# Mutations in a nanobody against a Negativicoccus deaminase

The target was 2-iminobutanoate/2-iminopropanoate deaminase from Negativicoccus succinicivorans.

Target sequence: MANIITDQAPAAVGPYVQGKTANGWCYVSGQLGLDPATGELPNDAVAQLVQALTNAAAILEAAGLSKEDIVKVTLYITDMGGFQTLNEAYAEFFGATKPARTCVEVSALPKGGAVVVDVIAYDEGAQ

Starting nanobody, numbered sequentially along the chain: EVQLVESGGGVVQPGGSLRLSCAASGFSISNYNLYWYRQAAGIERELIASILTNGKTVYVDSVKGRFTISRDNSENTMYLQMNSLRAEDTGLYYCTAHEPSSPSPSTRKRKRYWGQGTLVTVSS

Structure prediction before any mutation:
């Protein structure tokens, strides 16, 4: 197993790592839409989603993977009423790649976030 | 023809040093993230070091402070300086190059190239 640490995604600010690899799998800690350089969270939920997905991809790249290696995404959102707009941006980010997905509405997310993205990836090409 | 070719492996005593090279041909490494993997007998290939297109580096804990990854885009070559070598560093060392992710949508699979590996043996 290996811990993944990169400055291209928000630093871990608690008792966790940004990513963890085991036997070709990579588990990425839930990502808020924080800007990794400034630590700021945009007000717009779509901007938060795009940044959260970008942060997850940066952790994967540090681990030798890319967004095409994602097998599962879990979306945590605070407003299901806005899901269609989020889903459009999600589809644009992945293009032809279609990971398995769960989406749930939650009452609150850290730092008042609108979106958290949780991904699991597998490096089939390294095997 | 696209190739990555590792060199610099060999037999070394514990505490010794080696420098591995990974020479690319048929493409420019400047637009690629670069990585070293190692494979010990009977286990899966593991990532040990990364160097991204912007020069930022990532190391797994077992090599941090002992190994240094670097790139020379003008020579189209990547390096791994391995210091304070231990018996558990014995294995086959592979270099890889992988196109970075883009914020723009893409239907094209990102390119990834592998070398053939170079053997490092750390033994008394």
């Amino acid at each position: 197993m290996a811990n993944i640490i990169t400055d291209q995604a928000p630093a871990a600010v608690g008792p966790y790592v940004q990513g963890k690899t085991a036997n070709g799998w990579c588990y990425v800690s839930g990502q808020l839409g924080l800007d990794p350089a400034t630590g700021e969270l945009p007000n717009d939920a779509v901007a938060q989603l795009v940044q959260a997905l970008t942060n997850a991809a940066a952790i994967l790249e540090a681990a030798g993977l890319s967004k095409e290696d994602i097998v599962k995404v879990t979306l945590y959102i605070t407003d299901m009423g806005g899901f269609q707009t989020l889903n459009e941006a999600y589809a644009e980010f992945f293009g032809a790649t279609k990971p398995a997905r769960t989406c749930v509405e939650v009452s609150a997310l850290p730092k008042g976030g609108a979106v958290v993205v949780d991904v699991i990836a597998y490096d089939e090409g390294a095997q | 023809e696209v190739q990555l070719v590792e060199s610099g492996g060999g037999v070394v005593q514990p505490g010794g040093s080696l420098r591995l090279s990974c020479a690319a041909s048929g493409f420019s490494i400047s637009n690629y993230n670069l990585y070293w993997y190692r494979q010990a007998a009977g286990i899966e290939r593991e990532l040990i070091a990364s160097i991204l297109t912007n020069g930022k580096t990532v190391y797994v804990d077992s090599v941090k402070g002992r190994f240094t990854i670097s790139r020379d885009n003008s020579e189209n070559t990547m390096y791994l300086q391995m210091n304070s070598l231990r018996a558990e560093d014995t294995g086959l060392y592979y270099c890889t190059a992988h196109e970075p992710s883009s914020p723009s949508p893409s239907t094209r699979k990102r390119k990834r190239y592998w070398g053939q590996g170079t053997l490092v043996t750390v033994s008394s």

All structures and binding effects described here were computed, and none was measured.

1. The first mutant carried V58S in CDR2, where the valine lightly touched target I5, T6 and A62. The mutation was predicted to be harmful. No reliable model of the complex emerged, so it is only a guess that a small polar side chain suited this largely nonpolar patch less well.

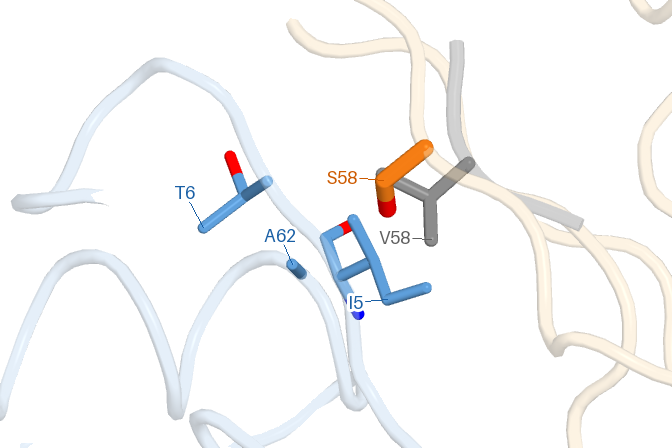
V58S beside target I5, T6 and A62, with the old side chain in gray, the new one in orange and target residues in blue. Only one of the repeated predictions is pictured each time, with dashes for its possible hydrogen bonds; only those that persist from model to model count as bonds in the text.

2. P100N replaced a CDR3 proline that grazed target E61. The prediction was again harmful relative to the starting design. This mutant could not be placed with confidence either, and the proline may have mattered more for loop shape than for its slight contact.

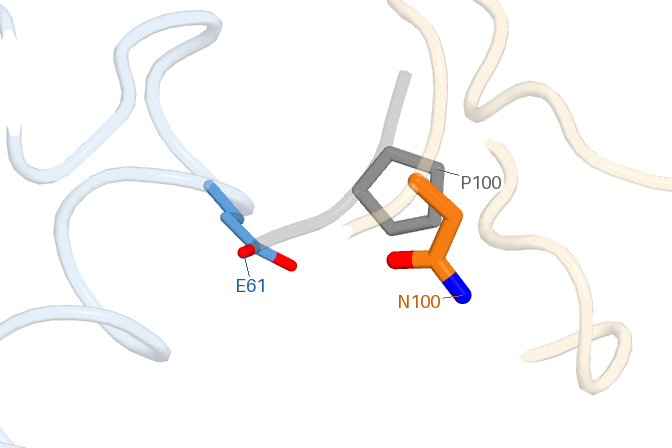
P100N near target E61, with the mutant laid onto the earlier design's pose.

3. In CDR3, R112 formed a salt bridge with target D123, and R112Q made the position neutral. This was predicted to be harmful, leaving the starting design as the current lead. Loss of the charge pair was a likely cause, although the mutant's pose was too uncertain to show it.

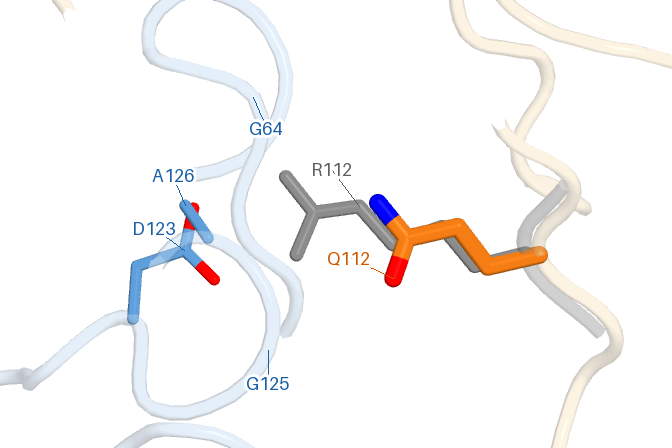
R112Q near target G64, D123, G125 and A126, with the mutant laid onto the earlier design's pose.

4. S28T added a methyl group to a CDR1 serine that had no consistent contact with the target. It was predicted to be harmless but brought no gain, and it was not kept. The threonine found no lasting partner either, which probably explained the indifference.

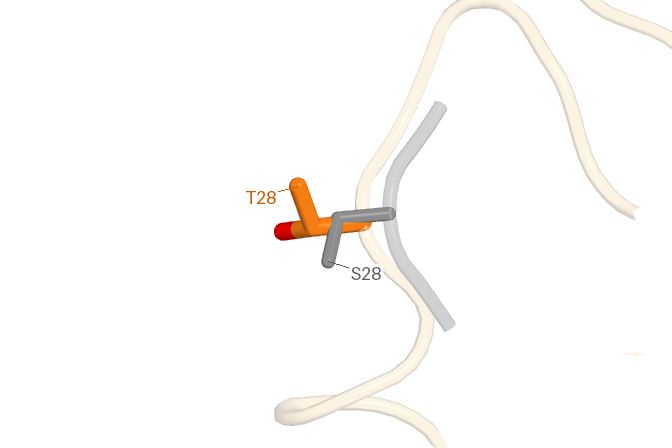
S28T, with no target residue close enough to be drawn.

5. P105Q changed the CDR3 proline that rested against target E92. The computed effect was neutral, and the current lead stayed as it was. Glutamine only skimmed E92, suggesting that close packing there was dispensable in this version of the loop.

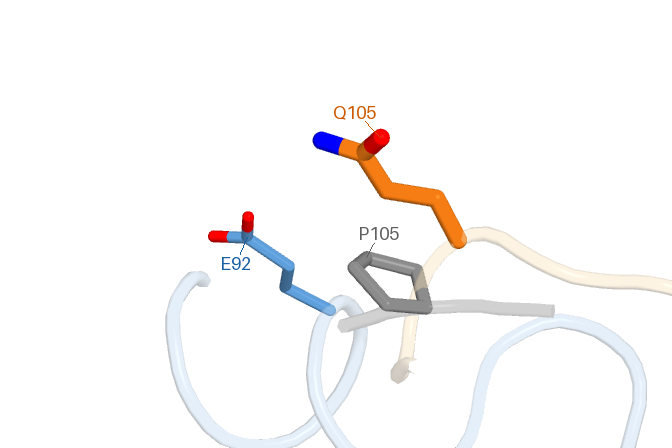
P105Q beside target E92.

6. Next door, S104G removed the side chain of a serine that made only glancing contact with target K67. The mutation was predicted to be helpful, and this mutant became the current lead. The backbone of G104 now hydrogen-bonded to K67. Binder S106 also gained a hydrogen bond and packing with target E68, plus a backbone-to-backbone hydrogen bond with target A96. Glycine can adopt backbone angles that are unfavorable for serine, and it probably let this stretch of CDR3 settle closer to the surface.

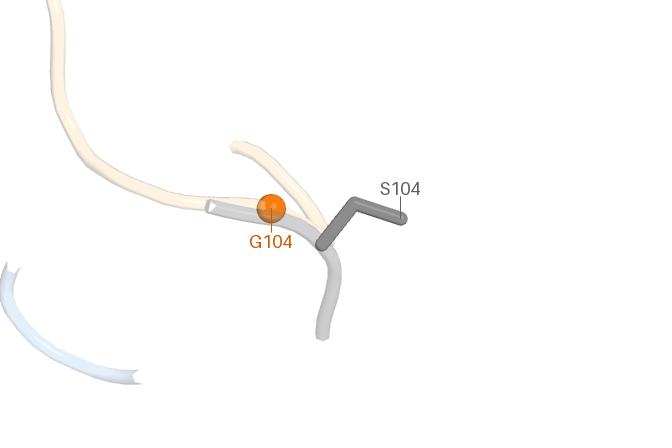
S104G, with no target residue close enough to be drawn.

7. K56S shortened a CDR2 lysine that formed a salt bridge with target D7. It was predicted to be very helpful and joined S104G in the current lead. The serine hydrogen-bonded to D7 and lay against target Q8. Farther away, binder R112 gained a hydrogen bond to the backbone of target G64, while binder R110 lost its contacts with target S66 and a salt bridge with target D69. A short polar group apparently fitted the target's D7–Q8 loop better than a long, flexible lysine, despite the matching charge.

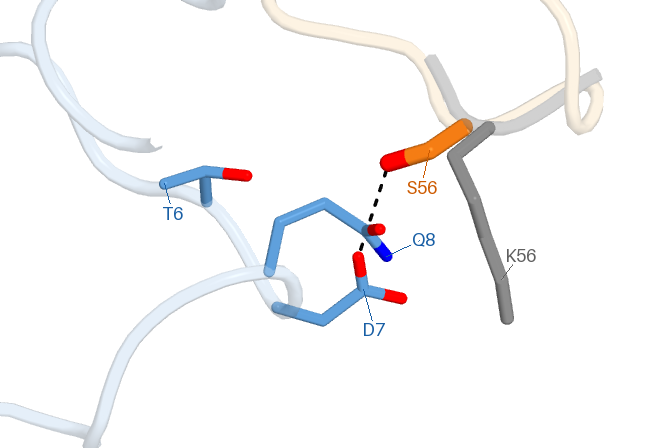
K56S beside target T6, D7 and Q8.

8. Binder N54, also in CDR2, hydrogen-bonded to target Q8, and N54D turned its amide into a carboxylate. This was predicted to be very harmful. The bond to Q8 survived and binder L52 gained packing against target A62, but binder S56 lost its hold on D7 and Q8, and binder V58 came off target T6. A plausible reading is that the new negative charge was unwelcome near target D7 and unsettled the neighboring contacts.

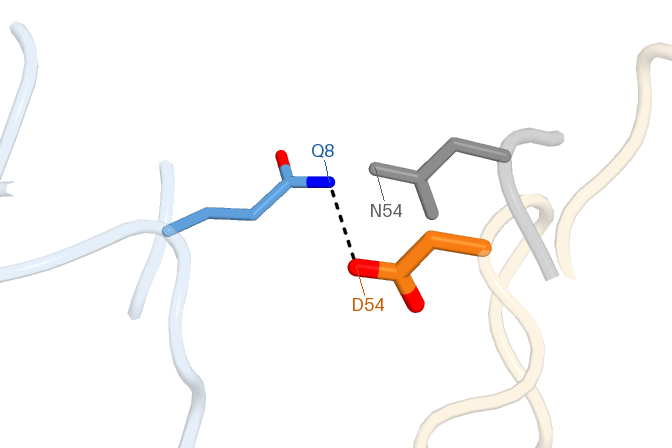
N54D beside target Q8.

9. P105K put a positive side chain where the proline leaned on target E92. The prediction marked it as strongly harmful. Lysine still packed against E92 but formed no salt bridge with it. Although binder R110 regained a hydrogen bond to target S66, binder S56 lost its packing with target Q8, as did binder V58 with target T6 and A62. Replacing the rigid proline may have shifted the whole nanobody enough to loosen CDR2.

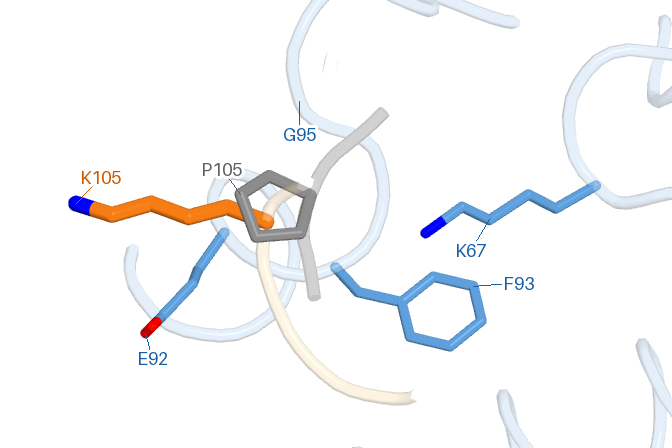
P105K among target K67, E92, F93 and G95.

10. P105Q was tried again, now alongside S104G and K56S, at a proline that still sat against target E92. This time it was predicted to be very harmful. Glutamine merely brushed target K67, and binder G104 lost its backbone bond to K67 while binder S106 lost its contacts with target E68. Those interactions had arrived with S104G, which could explain why the same mutation was neutral earlier. With a glycine beside it, the proline seemed necessary to hold the loop in its closer fit.

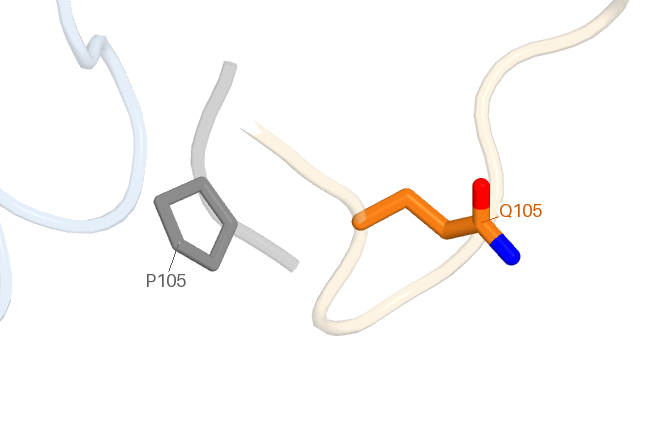
P105Q, with the old binder laid onto the new pose and no target residue close enough to be drawn.

11. R112K kept the charge of an arginine that paired with target D123 and hydrogen-bonded to the backbone of target G64. A large harmful effect was predicted. Lysine made both interactions, and binder W114 even added packing against target G125, so the contacts did not explain the result. Taken with R112Q, it suggested a need for the reach or shape of arginine beyond its charge.

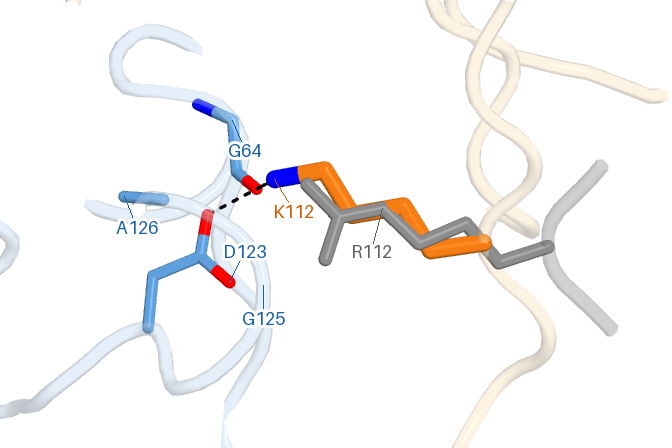
R112K among target G64, D123, G125 and A126.

12. This mutant combined P100N and S106L. The proline lightly touched target E61, while the serine hydrogen-bonded to and packed against target E68 and shared a backbone hydrogen bond with target A96. Together the mutations were predicted to be harmful. N100 still grazed E61, and L106 lay against target K67 and E68 without either of the serine's hydrogen bonds. Backbone bonds from binder S101 to E61 and binder S102 to K67 also disappeared. Nonpolar contact seemed a poor exchange for this network, but P100N had been unfavorable alone, so the cost could not be assigned to leucine.

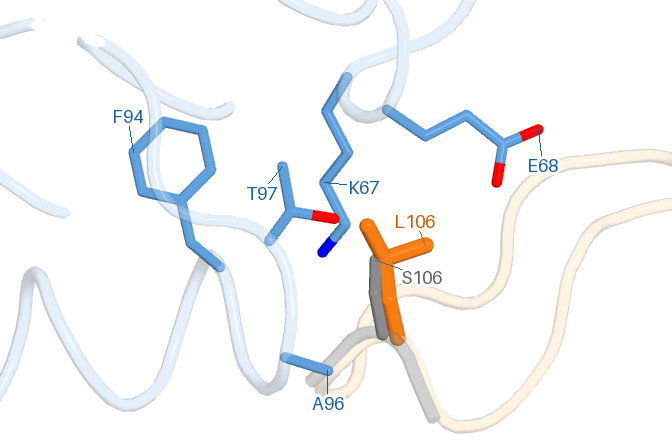
S106L among target K67, E68, F94, A96 and T97.

13. S102G and R110S were made together in CDR3. The backbone of S102 hydrogen-bonded to target K67, while R110 packed against and formed a salt bridge with target E68 but also sat near the positive charge of K67. The pair was predicted to be helpful, and both mutations entered the current lead. G102 kept only a faint contact with K67, S110 hydrogen-bonded to target S66 and E68, and binder L52 gained packing against target Q8. Serine may have relieved the charge repulsion while preserving a polar link to E68, though neither mutation was tested alone.

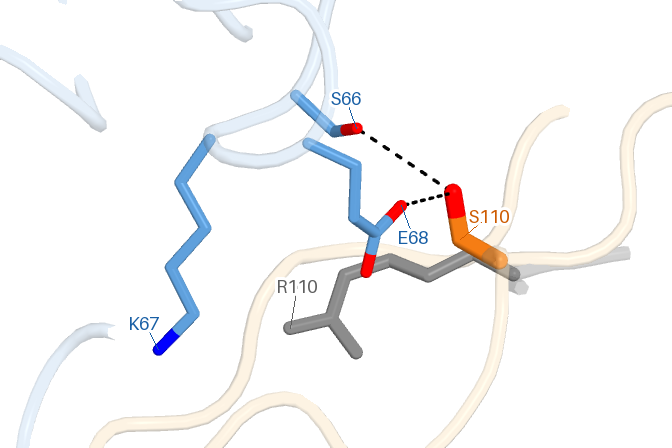
R110S beside target S66, K67 and E68.

14. S106T and S110T added a methyl group to each of two serines. S106 hydrogen-bonded to target E68, T97 and the backbone of A96, and S110 to target S66 and E68. The double mutation was predicted to be harmless, with no advantage, and was not carried forward. T106 kept the A96 bond and turned its hydroxyl to the backbone of target F94, while T110 concentrated its hydrogen bonds and packing on E68. Binder S101 lost a hydrogen bond to target E61. With both hydroxyls retained, gains and losses presumably balanced.

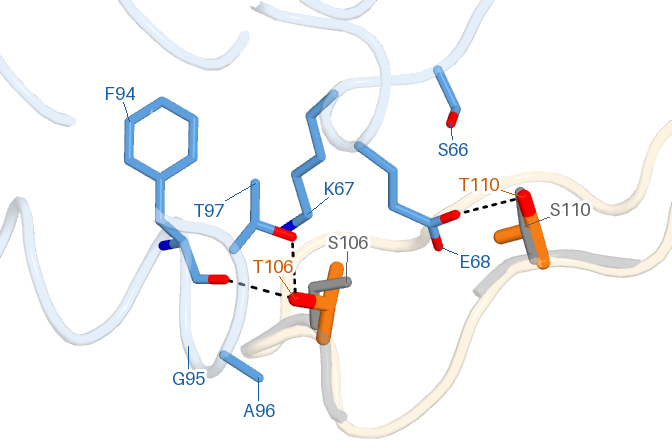
S106T and S110T beside target S66 to E68 and F94 to T97.

15. H98I was paired with S106K. The CDR3 histidine hydrogen-bonded to the backbone of target G64 and packed against target L65, while the serine engaged target E68, A96 and T97. The combination was predicted to be very harmful. I98 only packed against G64, and K106 traded the serine's hydrogen bonds for a salt bridge with E68 and packing along target K67 and E68. In CDR2, L52 moved from target Q8 to A62, and S56 and V58 lost packing with target Q8 and T6, respectively. The lost interactions probably outweighed the new charge pair, but the two mutations' effects could not be separated.

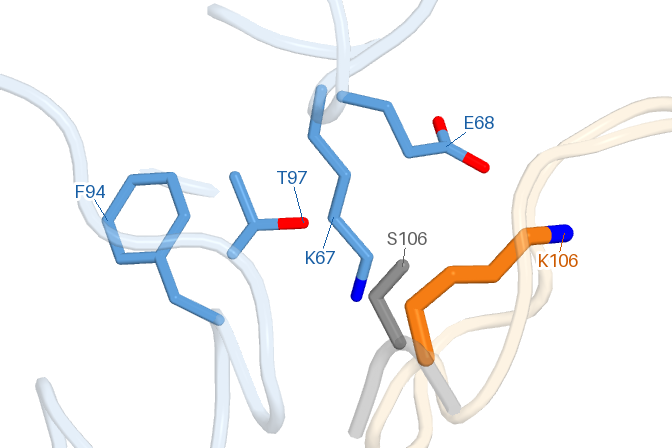
S106K among target K67, E68, F94 and T97.

16. V58A trimmed the valine that, in the current lead, packed against target T6. The predicted effect was harmful. Alanine scarcely reached target I5 and A62, and binder W114 lost its packing with target A126. New hydrogen bonds from binder R45, S56 and S106 to target G125, Q8 and F94, respectively, did not compensate. As serine had also fared poorly here, the position seemed to need valine's nonpolar bulk.

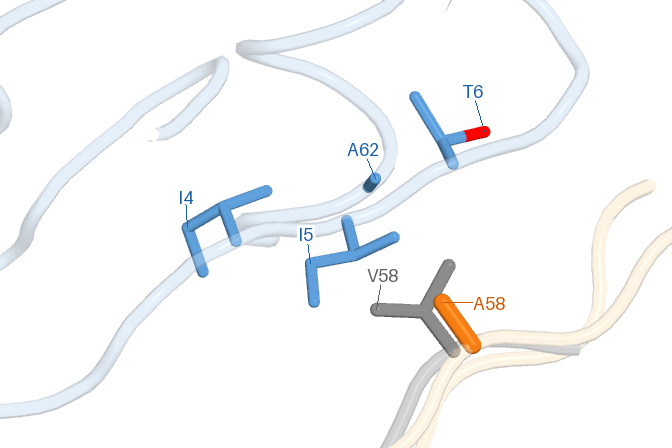
V58A beside target I4, I5, T6 and A62.

17. L52Y placed an aromatic ring where a CDR2 leucine rested on target Q8. It came out as strongly harmful in the prediction. The tyrosine hydrogen-bonded to target T6 and packed against target Q8 and A62, and binder Y35, Y37 and E44 picked up contacts too. However, binder N54 lost its hydrogen bond to Q8, and binder S56 lost both target D7 and Q8. The larger ring probably made room for itself at the expense of more valuable neighbors.

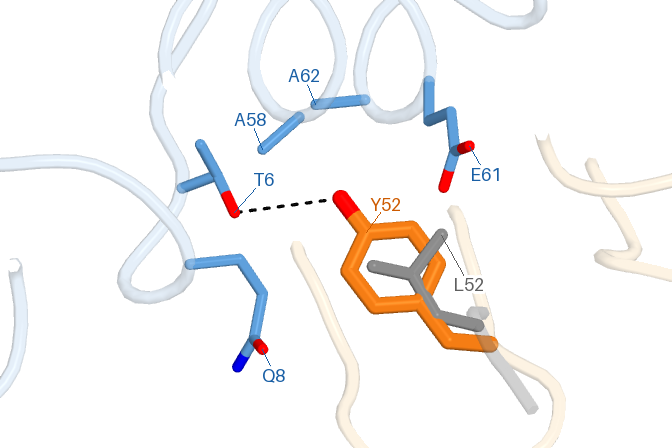
L52Y among target T6, Q8, A58, E61 and A62.

18. S110N substituted an amide for the hydroxyl that hydrogen-bonded to target S66 and E68. This was predicted to be very harmful, and the current lead was retained. Asparagine made only marginal contact with those two residues, and binder L52 lost its packing against target Q8. Since threonine had been tolerated in a double mutant, the site appeared to prefer a hydroxyl close to the backbone over a longer polar group.

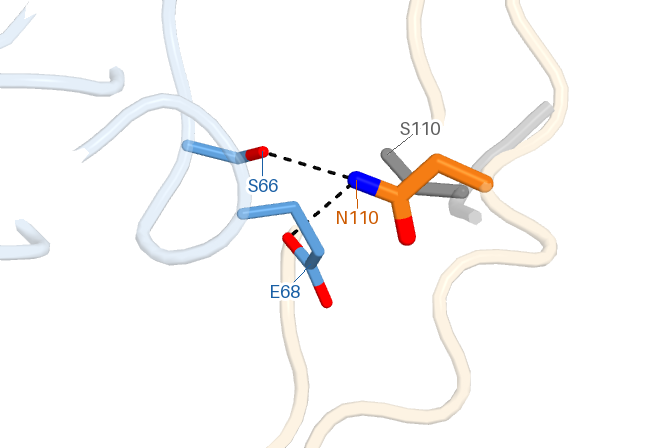
S110N beside target S66 and E68.

The best design overall was mutant 13, which carried K56S, S102G, S104G and R110S. It was predicted to bind far better than the starting nanobody, and its interface was modelled with confidence.

Final sequence: EVQLVESGGGVVQPGGSLRLSCAASGFSISNYNLYWYRQAAGIERELIASILTNGSTVYVDSVKGRFTISRDNSENTMYLQMNSLRAEDTGLYYCTAHEPSGPGPSTRKSKRYWGQGTLVTVSS

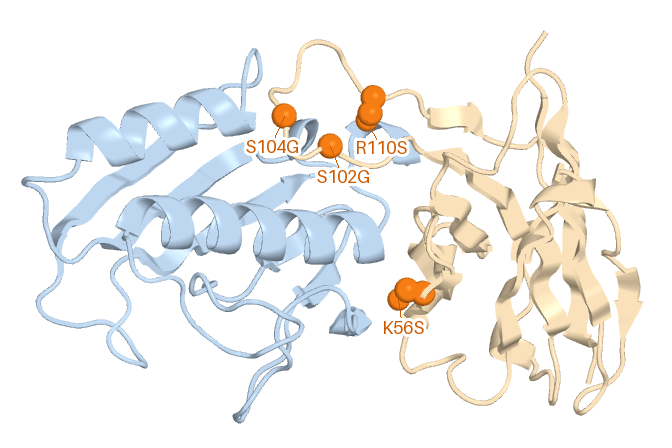
The whole final complex, with the target in pale blue, the binder in pale orange and the side chains that differ from the start as orange spheres.

Against the target's T6–Q8 loop, the predictions favored compact, uncharged side chains in CDR2. Binder N54 and S56 supplied hydrogen bonds to Q8 and D7, while L52 and V58 supplied medium-sized nonpolar packing. Binder Y35 and S50 bonded to the backbone of target E61 and A62, and framework residues L47, V60, D61 and W114 added further contacts, though none of these six was varied.

Against target S66–E68 and E92–T97, the predictions favored a close-fitting CDR3, with glycine at 104, proline at 105 and small hydroxyl side chains at 106 and 110. Glycine at 102 was assessed only together with serine at 110. Arginine was preferred at 112, linking target D123 and the backbone of G64, which binder H98 also engaged.

The changes to avoid were a negative charge at binder position 54, a bulky ring at 52, a smaller residue at 58, and replacement of P100, R112 or, once G104 was present, P105. Long positive side chains at 56, 106 and 110 appeared in the less favored designs even when they formed salt bridges, although the evidence at 106 and 110 came from double mutants. At those sites the predictions favored short hydrogen-bonding side chains over matching the target's charges.